Mutations in an antibody Fv against the Dillenia turbinata S-protein homolog

Target sequence: METTLCAMAIVLVFANLGGKAMGDQIQVRIQNQLGEAMNIKIHCQTREKDLGSKVIAKGEEIEWRTISTKQGLPYYCDVEWNEGNGFRFKAFSSSKGGRCQSECFWGIREGGPLLLNQHKGTWDLMPFNPLPV

Starting Fv: VH: EVQLQESGPSLVKPSQTLSLTCSVTGDSDIDDAWSWIRKFPGNKLEYMGYIFPDGRAYYHPSLKSRISITRDTSKNQHYLQLSSVTTEDTATYYCANLDEGYWGEGTLVTVSA VL: DIVLTQSPATLSVTPGDSVSLSCRASQSVDGALHWYQQKSHESPRLLIKYANQLHSGIPSRFSGSGSGTDFTLSINSVETEDFGMYFCQQSLSRTSTFGGGTKLEIK

Structure prediction before any mutation:
Amino acid sequence: METTLCAMAIVLVFANLGGKAMGDQIQVRIQNQLGEAMNIKIHCQTREKDLGSKVIAKGEEIEWRTISTKQGLPYYCDVEWNEGNGFRFKAFSSSKGGRCQSECFWGIREGGPLLLNQHKGTWDLMPFNPLPV
Amino acid sequence: EVQLQESGPSLVKPSQTLSLTCSVTGDSDIDDAWSWIRKFPGNKLEYMGYIFPDGRAYYHPSLKSRISITRDTSKNQHYLQLSSVTTEDTATYYCANLDEGYWGEGTLVTVSA
Amino acid sequence: DIVLTQSPATLSVTPGDSVSLSCRASQSVDGALHWYQQKSHESPRLLIKYANQLHSGIPSRFSGSGSGTDFTLSINSVETEDFGMYFCQQSLSRTSTFGGGTKLEIK
């Protein structure tokens, strides 16, 4: 009994410290969910990091891991498909990340970017700005 | 908390250039589009255009020949210039971040001889 | 441009009434339709974003519905502070547009 209580206390302390120190990252996924089978050109970046431009076919996705704490910089993504269609959206921000749980999973559709609400199982339209051309 | 403040002259003569400044404070994390909107007498709102942090701007087609939206990232300021104004440009001018719902207080600009 | 037609132009009500304001788009804006309140001598105040998402700090008596071309702002039990102008705005296109507004006034 005494040994068990000590072990439980040690585990609780380590879990709290380990969870805080080890759990400060989150995965971001962005999937091409266009209704028509068109490619998306996507370019995500922060002020300090540039993930490069990529082309993803319908149903394909890009993904990366990022720091989820306040020290993490927000990621902005430009997406475009065919001439004259496209938008910019904020794919990650620690100050705005109330809806992500274990990951931020995005679907790109013609009407804008949708974020999977993991608690409700729904796709929620999120803020975006059409690209100026 | 993010705050936006428009500044510039309240009276401009016809044919001159209207120049306004939007000063943003408390915004170190918002790096998206910043807009200019004006409200005419009679409560009609017109979206004038926007600028991205990378300097790309879009302008309403009816204003495209007369409008310029620029930024100075070191000052955290955005600028509106509207050339060749007429009395029909009399309006209250707002800068805004529409995604977050932040609006400046607005500044009335009267175009009159 | 996508034209947003708001109706009615003026709505006269007594505090405590429930009301609905209409915004109709000339073509589909999907879910990119937003609602603002503007009182005299104030800046527009965002109420509802993306058709039905209540903005932070806005009382729950406000709600939004609709998609595509037909959108509604509902105010359940109007309070005296709610009188003023209401505008819809679409952000689907590069050239964002506003509706002509509905004036909510005391009867």

The site on the S-protein homolog centred on its C-terminal stretch, Leu125 to Val133, which runs through strand and loop. Around it lay strand residues Tyr76, Asp78, Arg88 and Lys90 and loop residues Arg47, Gly84, Glu110 and Gly111. The antibody's heavy and light chains are marked H: and L: and numbered sequentially, and residues without a prefix belong to the target. All structures and outcomes here came from computation and remain unverified by experiment. Each candidate was made from, and compared with, the best design up to that point, called the working design.

1. The first candidate combined H:I30T and L:S93T. H:Ile30 had grazed Arg47 and Tyr76, and L:Ser93 had grazed Pro130. The pair was predicted to improve binding and was carried forward. The threonines made only faint contact, with Arg47 and Pro130 respectively. Elsewhere, H:Asp32 gained a hydrogen bond to Tyr76, while H:Asp54 lost its salt bridge to Arg88. The benefit may have been indirect, since the new side chains' own contacts did not explain it.

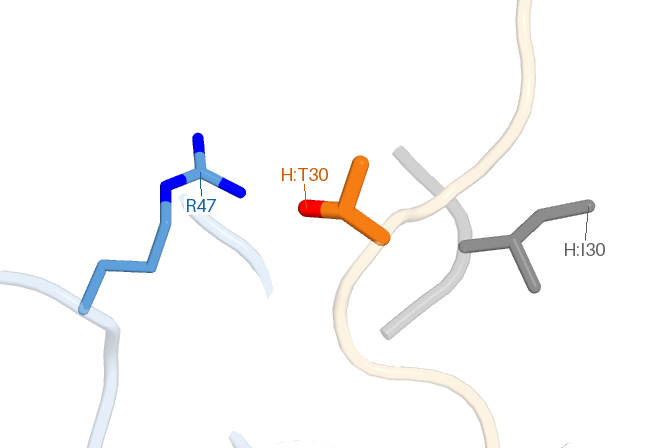
H:I30T beside target Arg47, with the old binder laid onto the new pose, the old side chain gray, the new one orange and the target blue. Dashes in these pictures mark polar contacts in a single prediction; the text counts only contacts that most of the models share.

2. H:Y50T and L:Y50M replaced a tyrosine in each chain. H:Tyr50 had hydrogen-bonded to the Pro130 backbone and rested against Pro132. L:Tyr50 had lain along Leu125, Met126, Pro127 and Phe128, with a hydrogen bond to the Phe128 backbone. For this variant, expected binding was far weaker than the working design's. The model could not place it reliably. Removing both rings and their hydroxyls probably cost too much of the grip on the C-terminal stretch, though neither mutation could be blamed individually.

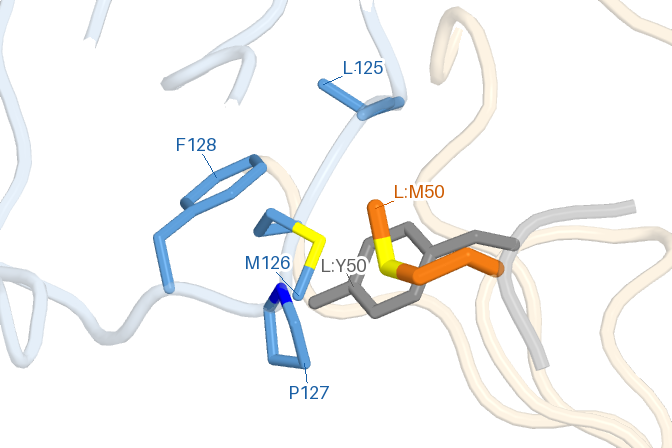
L:Y50M with target Leu125, Met126, Pro127 and Phe128.

3. This candidate carried H:D54E and H:D99I. In the working design, H:Asp54 had no steady contact and H:Asp99 sat against Pro127. Binding was computed to be tighter, and both mutations were kept. H:Glu54 formed a salt bridge with Arg88, plausibly thanks to its extra methylene. H:Ile99 spread across Pro127, Phe128 and Asn129, a partly nonpolar patch likely to suit a hydrocarbon better than a carboxylate. H:Arg56 also gained contact with Pro132 and a hydrogen bond to its backbone.

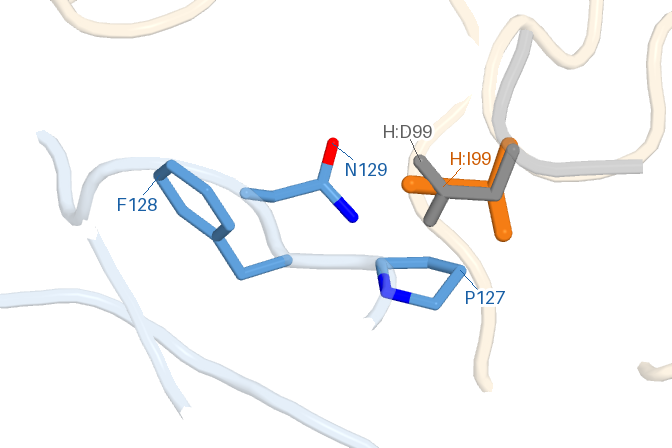
H:D99I with target Pro127, Phe128 and Asn129.

4. L:Y50F removed the hydroxyl from the tyrosine lying along Leu125 to Phe128, and L:L92E replaced a leucine resting on Gly111. Once these were made, the modelled interaction was undermined. L:Phe50 still covered Leu125 to Pro127 but lost both the hydrogen bond and the packing at Phe128, and L:Glu92 only brushed Gly111. L:Ala32 also came away from Phe128, and L:Asp30 from Gly111. The hydroxyl may have anchored this edge of the interface, although a new negative charge near Glu110 could also have hurt.

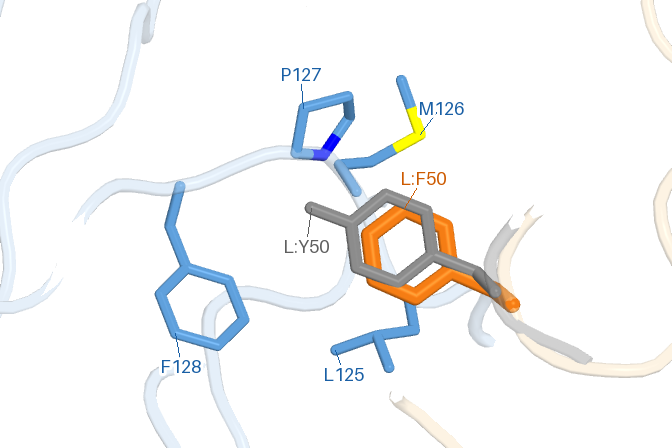
L:Y50F with target Leu125, Met126, Pro127 and Phe128.

5. H:D29Y and H:F52W introduced larger side chains. H:Asp29 had made a hydrogen bond to Tyr76 and a salt bridge to Lys90, while H:Phe52 had nestled among Arg88, Asn129, Leu131 and Pro132. Predicted affinity turned out much lower. H:Tyr29 lay against Arg47 with neither polar link, and H:Trp52 lost Leu131. The bonds from H:Asp32 to Tyr76 and H:Arg56 to Pro132 disappeared too, as did H:Tyr50's contact with Pro132. Lost charge pairing and a ring too bulky for its place were both plausible causes.

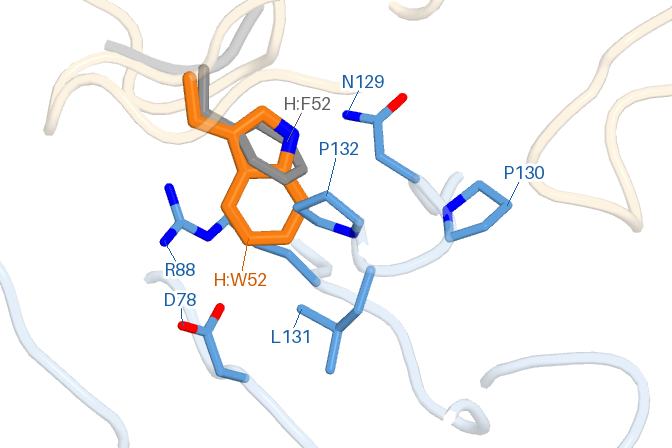
H:F52W with target Asp78, Arg88 and Asn129 to Pro132.

6. H:F52D and L:Y50H changed the phenylalanine between Arg88 and the C-terminal stretch, and the tyrosine along Leu125 to Phe128. In the predictions, this variant performed far worse than the working design. No dependable binding arrangement emerged. Aspartate would be a poor partner for Leu131 and Pro132, and histidine is shorter and more polar than tyrosine, so either could have contributed.

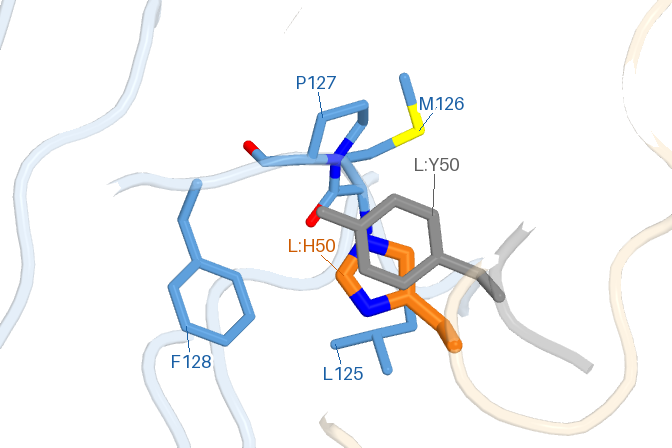
L:Y50H with target Leu125, Met126, Pro127 and Phe128.

7. L:G31S altered a glycine at the fringe of Leu125, and L:Y50W altered the tyrosine bonded to the Phe128 backbone. The pair was predicted to impair binding. L:Ser31 stayed marginal. L:Trp50 kept Leu125, Pro127 and Phe128 but lost Met126 and the hydrogen bond, and L:Ala32 lost Phe128. Together with the methionine, phenylalanine and histidine variants, this suggested a need for tyrosine's particular shape and hydroxyl, though each had come with a second mutation.

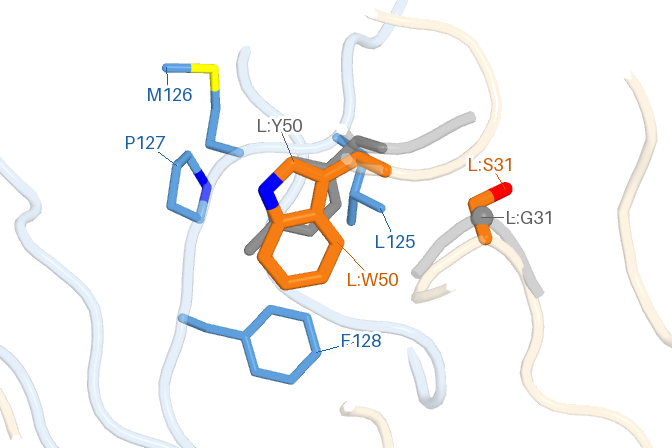
L:Y50W and L:G31S with target Leu125, Met126, Pro127 and Phe128.

8. H:D31N was paired with H:Y58L. H:Asp31 had formed a salt bridge with Arg47 and leaned on Tyr76, while H:Tyr58 had lain against Pro132. For this variant, expected binding was weaker than the working design's. H:Asn31 kept Tyr76 but, being neutral, gave up the salt bridge. H:Leu58 still reached Pro132. Aromatic rings stack well on proline, so leucine may have made a poorer contact, but the two effects were not separated.

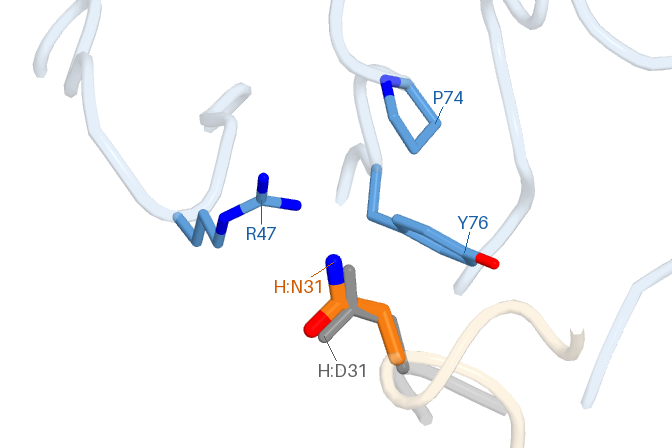
H:D31N with target Arg47, Pro74 and Tyr76.

9. H:Y58R replaced the same tyrosine on Pro132, and L:T93S restored the original serine at the edge of Pro130. Computed binding was much weaker. Both new residues kept their predecessors' partners, but H:Tyr50 lost Pro132, H:Asp32 lost its bond to Tyr76, and L:Asp30 lost Gly111. These scattered losses hinted at a wider loosening, which could have come from the missing ring, the reversion or both.

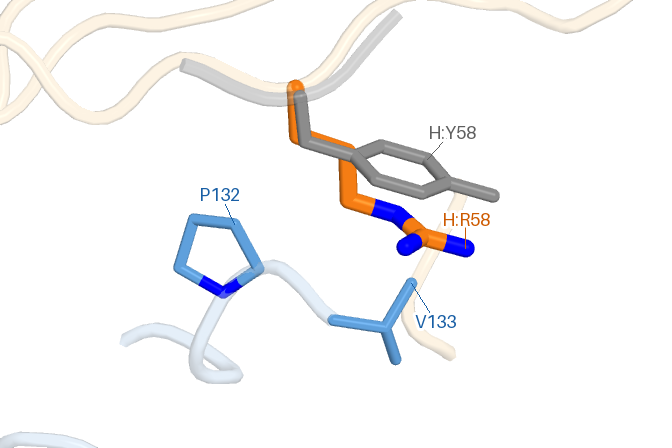
H:Y58R with target Pro132 and Val133.

10. H:D31N and H:D32N neutralised neighbouring aspartates, the first paired with Arg47 and the second hydrogen-bonded to Tyr76. With these made, the modelled interaction was roughly preserved, and the working design stayed as it was. Both polar links went, although H:Asn31 remained against Tyr76. New contacts from the H:Ala33 backbone to Asn129 and from L:Arg94 to Leu131 may have offset these and other losses. The Arg47 salt bridge thus looked dispensable here, which cast more suspicion on H:Y58L in candidate 8.

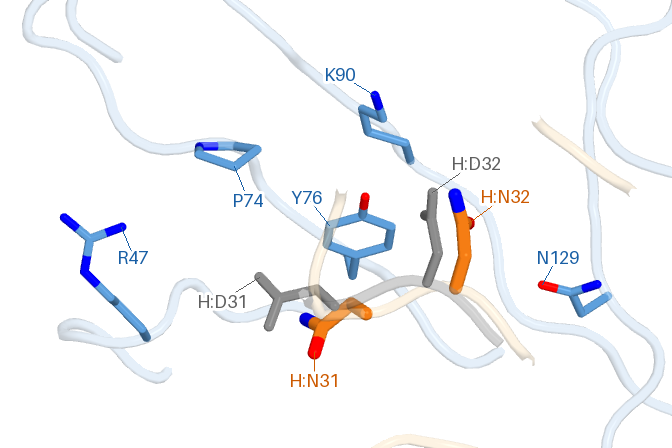
H:D31N and H:D32N with target Arg47, Pro74, Tyr76, Lys90 and Asn129.

11. L:G31L and L:S91M enlarged two small residues. L:Gly31 had skimmed Leu125, and L:Ser91 had skimmed Phe128 and Pro130. Predicted affinity turned out essentially unchanged, and neither mutation was kept. L:Leu31 settled against Leu125, while L:Met91 made only light contact with Phe128 to Pro130. L:Arg94 picked up Leu131, but L:Ala32 lost Phe128, so the added bulk seemed to trade one contact for another.

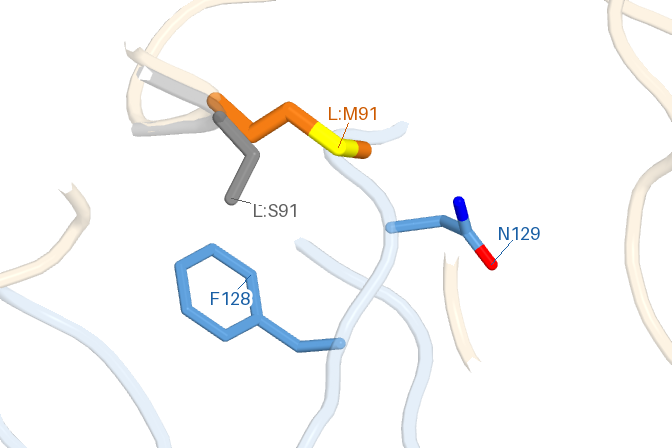
L:S91M with target Phe128 and Asn129.

12. H:Y58I changed the tyrosine on Pro132, and L:R94E changed an arginine that had hydrogen-bonded to the backbones of Gly84 and Leu131 and touched Val133. The variant was predicted to perform far worse than the working design. Both new residues contacted Pro132, but L:Glu94 made neither hydrogen bond, as expected of a side chain that cannot donate to backbone carbonyls. H:Tyr50 and H:Phe52 lost Pro132, and H:Ile99 lost Phe128. Gains around Pro74, Tyr76 and Lys90 apparently did not make up for a looser hold on the C-terminal stretch.

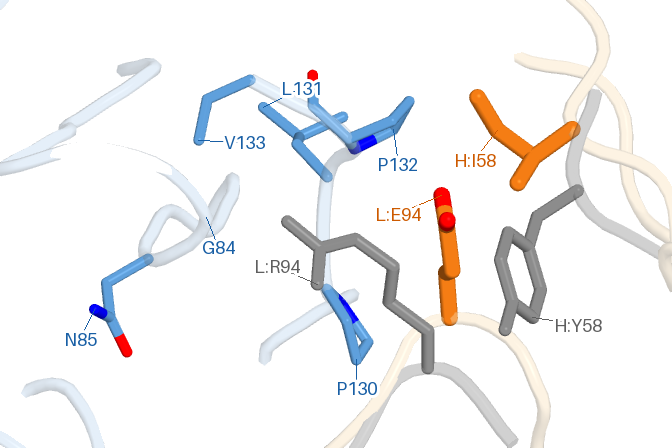
L:R94E and H:Y58I with target Gly84, Asn85 and Pro130 to Val133.

13. This candidate carried L:D30I and L:S96L. L:Asp30 had rested on Gly111, and L:Ser96 had no steady contact. The pair was predicted to improve binding and joined the working design. L:Ile30 lay against both Glu110 and Gly111, and L:Leu96 just reached Pro130, although L:Arg94 lost its bond to Leu131. Replacing a carboxylate near Glu110 with a nonpolar group may have eased repulsion while adding contact, but the leucine's share was unknown.

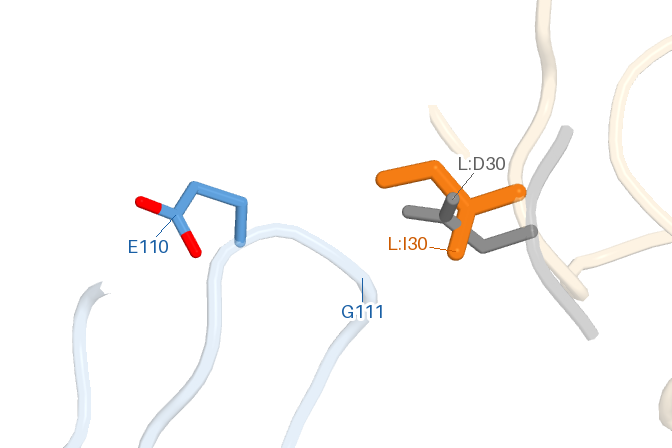
L:D30I with target Glu110 and Gly111.

14. H:E54D shortened the glutamate paired with Arg88, and L:I30L replaced the isoleucine on Glu110 and Gly111 with its isomer. For this variant, expected binding was weaker than the working design's. H:Asp54 made only glancing contact with Arg88, L:Leu30 kept Gly111 but lost Glu110, and L:Arg94 came away from Pro132. Charge and hydrophobicity were essentially conserved, so reach and branching were the likely issues.

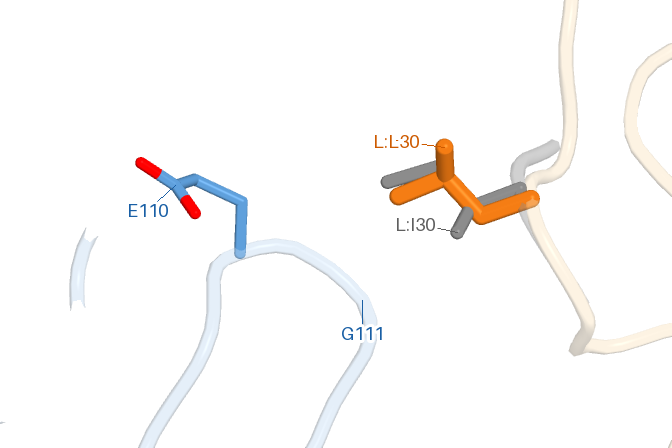
L:I30L with target Glu110 and Gly111.

Candidate 13 was the best design overall. It carried H:I30T, H:D54E, H:D99I, L:D30I, L:S93T and L:S96L, had a confidently modelled interface, and was predicted to bind far better than the starting Fv.

Final Fv: VH: EVQLQESGPSLVKPSQTLSLTCSVTGDSDTDDAWSWIRKFPGNKLEYMGYIFPEGRAYYHPSLKSRISITRDTSKNQHYLQLSSVTTEDTATYYCANLIEGYWGEGTLVTVSA VL: DIVLTQSPATLSVTPGDSVSLSCRASQSVIGALHWYQQKSHESPRLLIKYANQLHSGIPSRFSGSGSGTDFTLSINSVETEDFGMYFCQQSLTRTLTFGGGTKLEIK

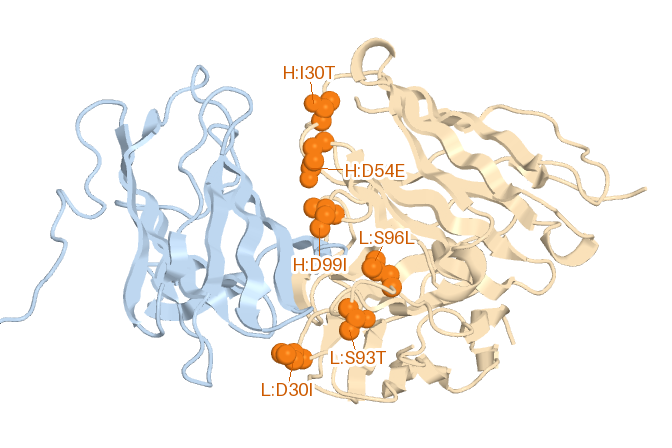
The whole final complex, with the target pale blue, the binder pale orange and the side chains that differ from the start as orange spheres.

Because mutations came in pairs, preferences at single positions remained inferences. Above all, the predictions favored covering Leu125 to Val133 with aromatic and nonpolar side chains while hydrogen-bonding to its backbone. That meant L:Tyr50 along Leu125 to Phe128, H:Ile99 over Pro127 to Asn129, and H:Tyr50, H:Phe52 and H:Tyr58 around Pro132. At the edges, they favored glutamate at H:54 to reach Arg88, aspartate at H:29 for Tyr76 and Lys90, arginine at L:94 for the Gly84 backbone, and isoleucine at L:30 against Glu110 and Gly111. H:Arg56, paired with Asp78, was never varied. The charges at H:31 and H:32 seemed negotiable, and extra bulk at L:31 and L:91 brought no net gain. The predictions argued against replacing the interface aromatics, even with other rings, against shortening H:Glu54, and against acidic residues at H:52, L:92 or L:94.